Side-chain chemistry in a nanobody designed against Cas6

The site on Thermocrinis Cas6, a CRISPR RNA-processing endoribonuclease, poses a problem of mixed chemistry. It is built mostly of beta strands, with oily side chains lying among charged ones, and a binder has to cover the first kind without cutting the second off from water or a polar partner. Our binder is a 126-residue nanobody. Every structure and every effect on binding described here comes from computation, with nothing measured.

Target sequence: MPVLVELSFRLKEVPEVLYPADVHGLFFNLFEESIAERLHREPKKPFSIKGFSLENSTLRLELALLEDKLYPALIHGYYFPKRDLHLRGIALNPIKGKGLKEKKALSYQELLETEPHRKLQMEFFSPTAFNRFKFDYPLPEPHLVFYNLASRWNTFSEIPIEISETEILKNTMVYEFEGATQEFVIDQKLKRVGFVGRVVFLVKDPEVAKKLSVLALFSNFAGVGIKTTMGMGAVKASLKGAIQRSSPEN

Starting nanobody: QVQLVESGGGLVQPGGSLRLSCVASGFPPGIFRYSAMGWFRQAPGKEREGLSRIGPDEFEYTSYSDSVKGRFTISRDNAKNTVYLQMNSLKPEDTAVYYCARQKYPPVIGGQYDYWGQGTQVTVSS

In silico complex, binder last:
């Protein structure tokens, strides 16, 4: 079941530098060693880091979990850490009472019940890019966005969404586009370029619109593109222009 | 080229109110609304203090330090490329230079914010 979670930690002091890689390491330290080792080995990670901030010695981390078993394990590791948690050598503690907040939870079955929509809006809040041969491609073309989402969906859901890049290309246009490329800092010497902005996709075929509507809502958890485990590809999707379904033959 | 200009500071009596504005220019078109923004202050002889932050999604991203929570409200107007800080129930200890800043992607400590305004003075005295 996809779950969007906010974690808060109190740091004993403010570090001189904090990178996405440090926060990614902290995430793994919230789990038992066996779970953390499995997550490291998985080719497609069952989580995304939507973003983080550090203000007034409070680290806030927004993340999504894409597997059912991870959420109880995260709750346990947050409230009952096996050892002191550290971030760049600085001790940090969970915040008593309200330091873990479930923001949203939808099962894969609930997502599949999504009504088909003709217009799919996506807001790319953090730089979003895709692998393309020798370099990152920072433009959110329909087939890159939705095929990336379908691949992630089919990894973690028991019920596949079968759709090809060609099928997406033939049925989906960019209806509205506003934004620009922005840099995303991974660590001291590594930067990536991705798209930040808003896109409205217009979907022609009702069958394709159903599939892409489900995938659009899934993107609120999974994110889009490369480095979603580092905070890239954080998106917010909303559906517009509901399509009336034919009466079922039963 | 990105510039942040604060305004709305001044002299006010204890218990009074002020509204600060931060106007952004030089951003690529459509990017301001996807930028997280923060308000800070620095009193003489003290370190800069983070007061409030607003993300692109106001519901999920607004935050306040304990020193101002309940008295100060951050908001934004994306059509005007402007962030506001409404300051109520002002106290003498709120006397400081107030700054707005734009947050990097993602936050990097020691440089979480890459563009800073020049600041506006707020003085709370009888």
């Amino acid at each position: 079941m996809p779950v969007l979670v906010e974690l808060s930690f109190r740091l004993k002091e403010v570090p001189e530098v904090l990178y996405p890689a440090d926060v990614h390491g902290l995430f793994f330290n919230l789990f038992e060693e066996s779970i953390a080792e499995r997550l490291h080995r998985e080719p497609k990670k069952p989580f995304s880091i939507k973003g983080f901030s550090l203000e007034n010695s409070t680290l806030r981390l927004e993340l999504a979990l894409l597997e059912d078993k991870l959420y109880p394990a995260l709750i346990h590791g947050y409230y009952f850490p096996k050892r002191d948690l550290h971030l760049r050598g600085i001790a940090l503690n969970p915040i008593k009472g309200k330091g873990l907040k479930e923001k949203k939870a939808l099962s894969y079955q609930e997502l599949l019940e999504t009504e088909p929509h003709r217009k799919l809006q996506m807001e790319f809040f953090s730089p979003t890019a895709f692998n393309r041969f020798k370099f990152d491609y920072p433009l959110p073309e329909p087939h890159l966005v939705f095929y990336n989402l379908a691949s992630r969906w089919n990894t973690f859901s028991e019920i596949p969404i079968e759709i090809s890049e060609t099928e997406i290309l033939k049925n989906t246009m960019v209806y509205e586009f506003e934004g620009a490329t922005q840099e995303f800092v991974i660590d001291q010497k590594l930067k990536r370029v991705g798209f930040v902005g808003r896109v409205v996709f217009l979907v022609k075929d009702p069958e394709v619109a159903k599939k892409l509507s489900v995938l659009a809502l899934f993107s609120n958890f999974a994110g889009v593109g490369i480095k979603t485990t580092m905070g890239m590809g954080a998106v917010k999707a909303s559906l517009k222009g509901a399509i009336q379904r034919s009466s079922p033959e039963n | 080229q990105v510039q942040l200009v604060e305004s709305g500071g001044g002299l006010v009596q204890p218990g009074g109110s002020l509204r600060l504005s931060c106007v952004a220019s030089g951003f690529p078109p459509g990017i301001f609304r996807y930028s997280a923004m923060g308000w800070f202050r620095q009193a003489p002889g003290k370190e800069r203090e983070g007061l409030s932050r607003i993300g692109p999604d106001e519901f999920e991203y607004t935050s306040y330090s304990d020193s101002v929570k309940g008295r100060f409200t951050i908001s934004r107007d994306n059509a005007k490329n402007t962030v506001y800080l409404q300051m109520n129930s002002l106290k003498p200890e709120d006397t400081a230079v107030y700054y707005c800043a734009r947050q990097k992607y993602p936050p990097v400590i020691g440089g979480q914010y890459d563009y800073w305004g020049q600041g506006t003075q707020v003085t709370v005295s009888s």

Residues are numbered sequentially along each chain, with no antibody scheme. Each mutant is made from the running best, which at first is the starting nanobody.

1. The binder's Y105, in CDR3, rests against target P127, F184 and V196 and shares a backbone hydrogen bond with V185. If we swap in Y105->S, does the binder hold onto the target any differently? Yes, it is predicted to lose some hold. The mutant has no reliable pose, so its contacts are unknown. Serine keeps a hydroxyl but lacks the ring, which suggests that covering this nonpolar patch matters.

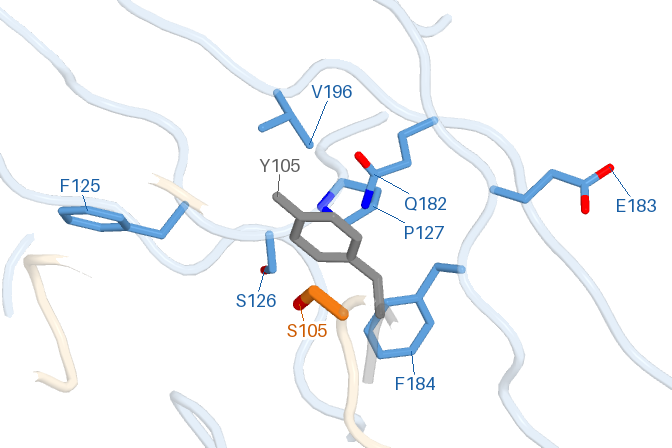
Y105->S near target P127, F184 and V196, with the old side chain in gray, the new one in orange and target residues in blue. The close-ups each come from a single predicted structure, whose polar contacts are dashed; only those that persist from model to model count as bonds in the text.

2. Next along CDR3, P106 sits against target P20, F184 and V185. Would P106->D make the binder better? Probably not; predicted binding looks far worse. No trustworthy arrangement of the complex emerges. A likely reason is that aspartate brings a charge among nonpolar side chains, which offer nothing to replace the water it must shed.

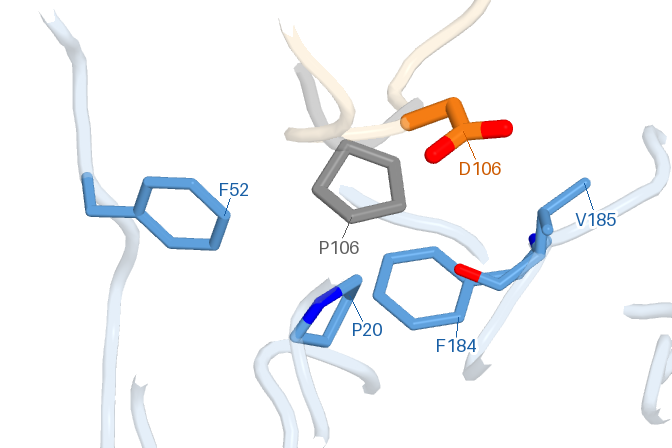
P106->D with target P20, F52, F184 and V185.

3. In CDR1, Y34 hydrogen-bonds to target E123 and lies against E123, F125, V196, G197 and R198. Is binding lower or higher after Y34->P? Much lower, by prediction. The binder can no longer be placed with confidence. Proline has neither the aromatic ring nor the hydroxyl, and it restricts the backbone, so lost contacts and a distorted loop may both contribute.

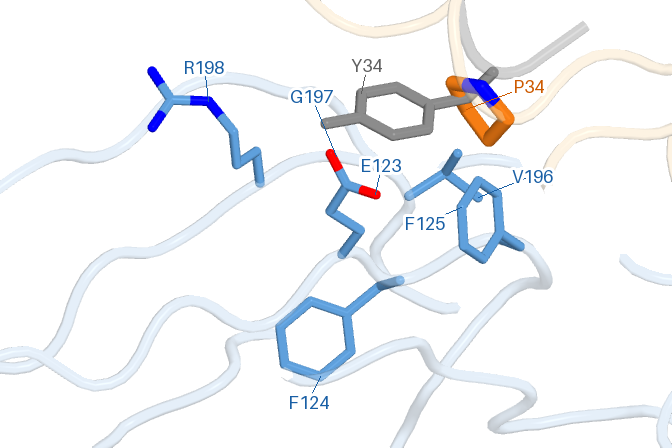
Y34->P with target E123, F125, V196, G197 and R198.

4. The binder's P106 touches target P20, F184 and V185. What is the net effect on binding when the running best takes the change P106->V? A predicted net loss. The pose is too uncertain to inspect. Being nonpolar is apparently not enough here; valine branches right beside the backbone and may fit this part of the loop poorly.

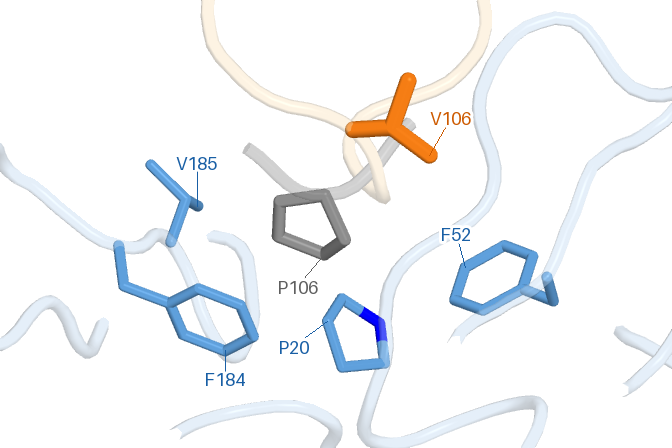
P106->V with target P20, F52, F184 and V185.

5. R33 in CDR1 has no consistent target contact, while Y105 in CDR3 meets target P127, F184, V196 and the V185 backbone. If we swap in R33->H and Y105->T together, does the binder hold on any differently? Yes, its modelled hold weakens. There is no dependable pose, and the two changes cannot be separated. Still, the result agrees with the serine mutant in suggesting that a small hydroxyl side chain cannot stand in for the ring at 105.

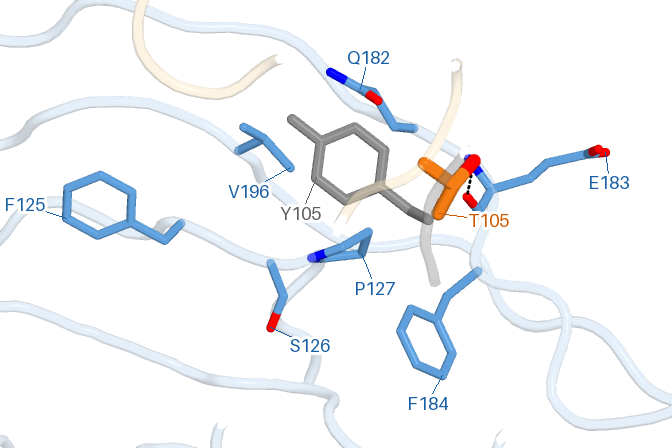
Y105->T with target P127, Q182, F184 and V196.

6. Consider the binder's P106 again, beside target P20, F184 and V185. Would P106->F make the binder better? Probably not; computed binding looks about unchanged, and the running best keeps proline. F106 only grazes target F184. Its neighbour Y105 loses its packing with target P127 and V196 and its backbone bond to V185, but now lies against E183 and V185 and hydrogen-bonds to E183. These new contacts may offset the lost ones.

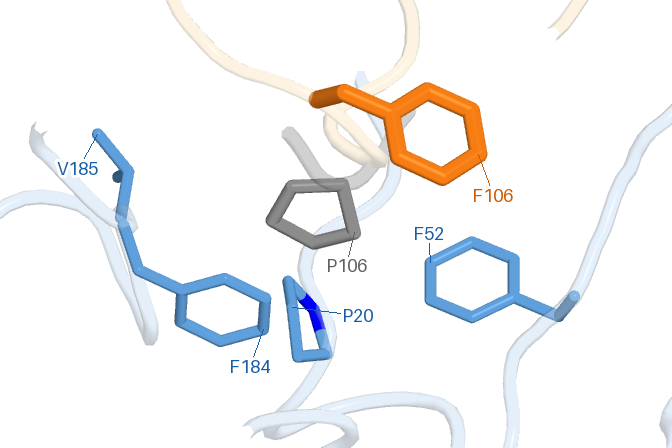
P106->F with target P20, F52, F184 and V185.

7. P107 in CDR3 makes only glancing contact with target F52. Is binding lower or higher after P107->D? It is expected to be lower. The mutant settles into no clear position, so contacts cannot explain the result. One possibility is that a carboxylate is costly near the target's aromatic F52 and F184.

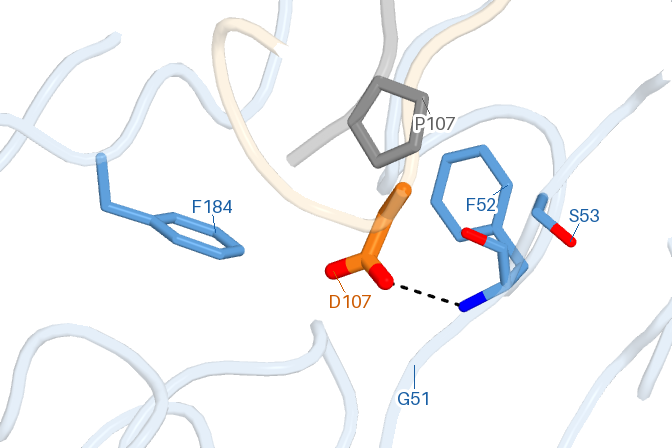
P107->D with target G51, F52, S53 and F184.

8. Within CDR3, P106 contacts target P20, F184 and V185, whereas Q112 has no regular partner on the target. What is the net effect of combining P106->I with Q112->E? A net loss in predicted binding. The complex is again poorly defined, and either change could be responsible. Isoleucine branches beside the backbone as valine does, so it may have the same trouble fitting.

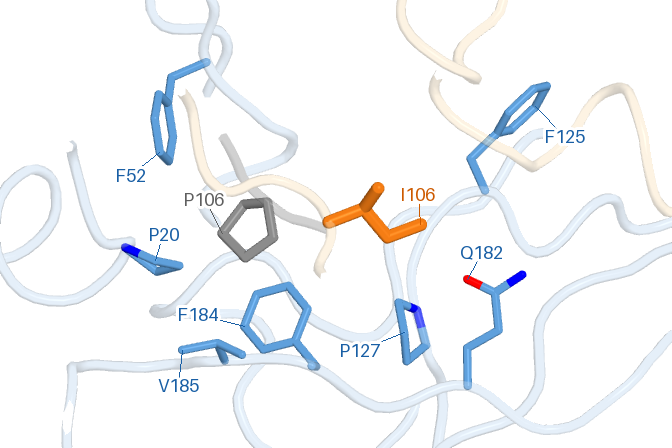
P106->I with target P20, F52, F184 and V185.

9. I31 in CDR1 nestles against target G179, A180, Q182 and V196. If we swap in I31->G, does the binder hold on any differently? Yes, its predicted grip loosens. Where the mutant sits is unclear. Glycine removes the whole side chain, which probably uncovers this stretch of strand and makes the loop more mobile.

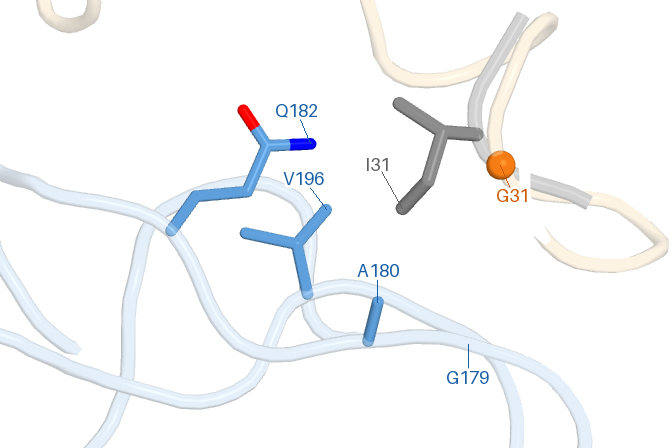
I31->G with target G179, A180, Q182 and V196.

10. V108 in CDR3 just brushes target L18. Would V108->P make the binder better? Probably not; modelled binding looks worse. No convincing pose is found, and so light an original contact hardly explains the loss. Proline may impose a backbone shape that suits CDR3 poorly at this point.

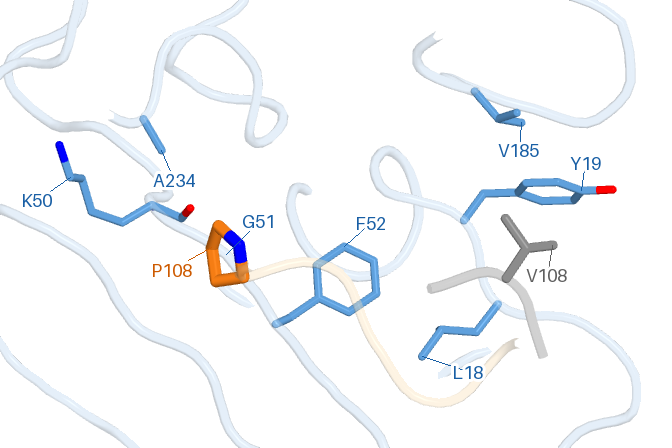
V108->P, laid onto the earlier design's pose, with target L18, Y19, F52 and V185.

11. The binder's P107 still does little more than skim target F52. Is binding lower or higher after P107->N? Much higher, by prediction, and this mutant becomes the running best. N107 lies against target F184 and hydrogen-bonds to the V185 backbone. The pose shifts too: binder Y34 gains a hydrogen bond to the backbone of target G197, and binder Y105 trades packing with P127 for E183 and V185. Binder I31 leaves target V196, and binder R102 loses its hydrogen bond to Q182. A neutral amide can plausibly bond here without the cost of aspartate's charge, though the wider rearrangement may share the credit.

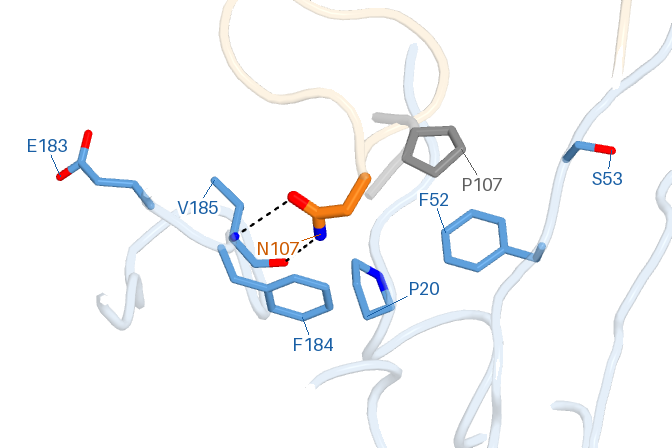
P107->N with target F52, E183, F184 and V185.

12. The binder's Y34 now covers target F125, V196 and G197 and bonds to the G197 backbone, while F59 in CDR2 leans on target K50 and G51. What is the net effect when the running best takes both Y34->S and F59->I? A large net loss in computed binding. S34 keeps only V196, and I59 scarcely reaches K50 and G51, although binder E58 gains contact with target K236. Removing two aromatic rings probably strips away too much packing, but we cannot tell how the loss divides between them.

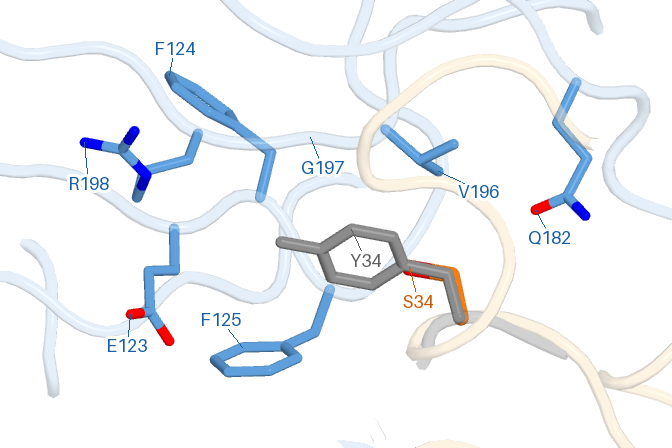
Y34->S with target E123, F125, V196 and G197.

13. In CDR2, D57 lightly touches target F125 and E58 rests against it. If we swap in D57->R and E58->T, does the binder hold on any differently? Yes, it is predicted to hold on better, and both changes join N107 in the running best. T58 keeps the F125 contact, R57 finds no stable partner, and the backbone of binder Y34 gains a hydrogen bond to target Q182. The local contacts explain little. Removing two negative charges and adding a positive one may suit a surface bearing the target's E123, but neither change is tested alone.

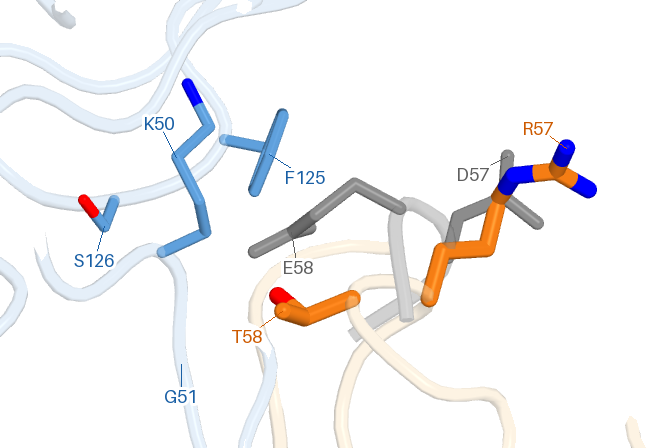
D57->R and E58->T with target K50, G51, F125 and S126.

14. The binder's N107 lies against target F184 and bonds to the V185 backbone. Would N107->P, restoring the starting residue, make the binder better? Probably, yes: predicted binding improves, and this becomes the running best, with R57 and T58 retained. P107 makes no lasting target contact, and the pose shifts again. In CDR1, P28 now meets target A180, while P29 meets E178 and forms a backbone hydrogen bond with G179. Binder Y34 loses its bond to target Q182, and binder Y105 its packing with E183 and V185. Since asparagine was favored before CDR2 changed, the preference at 107 seems to depend on how the other loops sit.

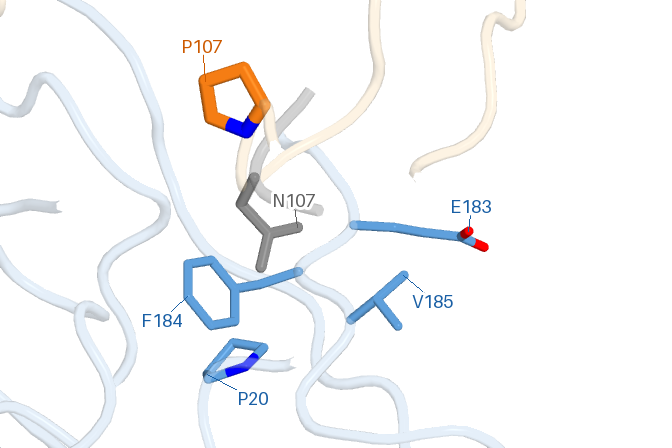
N107->P with target P20, E183, F184 and V185.

15. In this running best, I31 contacts target G179, A180, Q182 and V196. Is binding lower or higher after I31->G in this setting? Lower, as modelled, so isoleucine stays. G31 has no persistent target contact, and nearby P29 loses its contact with target E178 and its bond to G179. Binder Y34, T58 and K104 gain contacts with target Q182, F125 and E183 respectively, and binder R33 moves away from the like charge of target R198. These gains apparently fail to make up for a side chain that helps seat CDR1 on the strand.

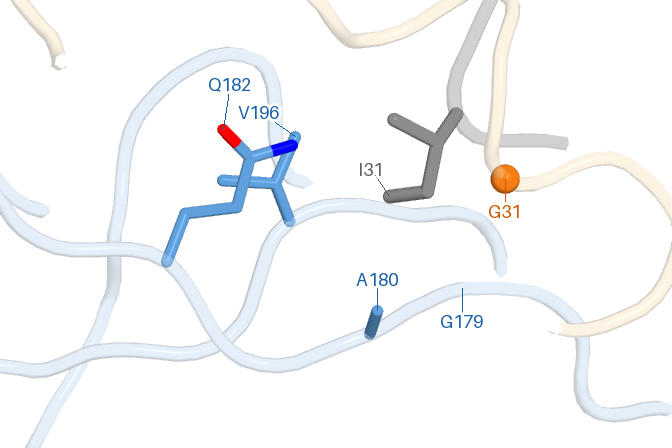
I31->G with target G179, A180, Q182 and V196.

The best design overall is mutant 14. It differs from the start only by D57->R and E58->T, has a confidently modelled interface, and is predicted to bind far better.

Final nanobody: QVQLVESGGGLVQPGGSLRLSCVASGFPPGIFRYSAMGWFRQAPGKEREGLSRIGPRTFEYTSYSDSVKGRFTISRDNAKNTVYLQMNSLKPEDTAVYYCARQKYPPVIGGQYDYWGQGTQVTVSS

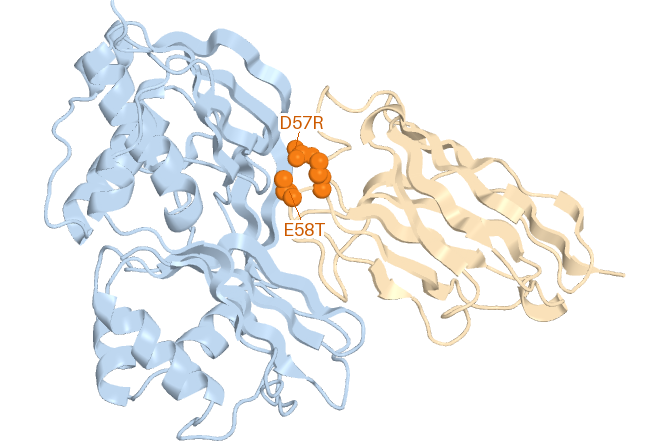
The whole final complex, with the target in pale blue, the binder in pale orange and the side chains that differ from the start as orange spheres.

For this target, the predictions favor aromatic and aliphatic side chains spread over the nonpolar parts of the strands. In CDR1, that means isoleucine at 31 against target G179, A180, Q182 and V196, and tyrosine at 34 covering target F125 and V196 while hydrogen-bonding to E123. In CDR3, it means tyrosine at 105 over target P127, F184 and V196, with a backbone bond to V185, and proline at 106 against target P20, F52, F184 and V185. Phenylalanine does about as well at 106.

In CDR2, the predictions favor R57 and T58 together over the acidic pair. In the final model, R57 forms a salt bridge with target E123, T58 rests on target F125, and binder F59 lies against target G51, F52, R60 and E62. Binder position 107 is best judged alongside this loop: asparagine is preferred with D57 and E58, and proline with R57 and T58.

The predictions argue against glycine at binder position 31, small polar replacements for the tyrosines at 34 and 105, aspartate at 106 or 107, beta-branched side chains at 106, and proline at 34 or 108. Serine at 34, threonine at 105 and isoleucine at 106 appear only alongside a second change, so the case against each is less direct.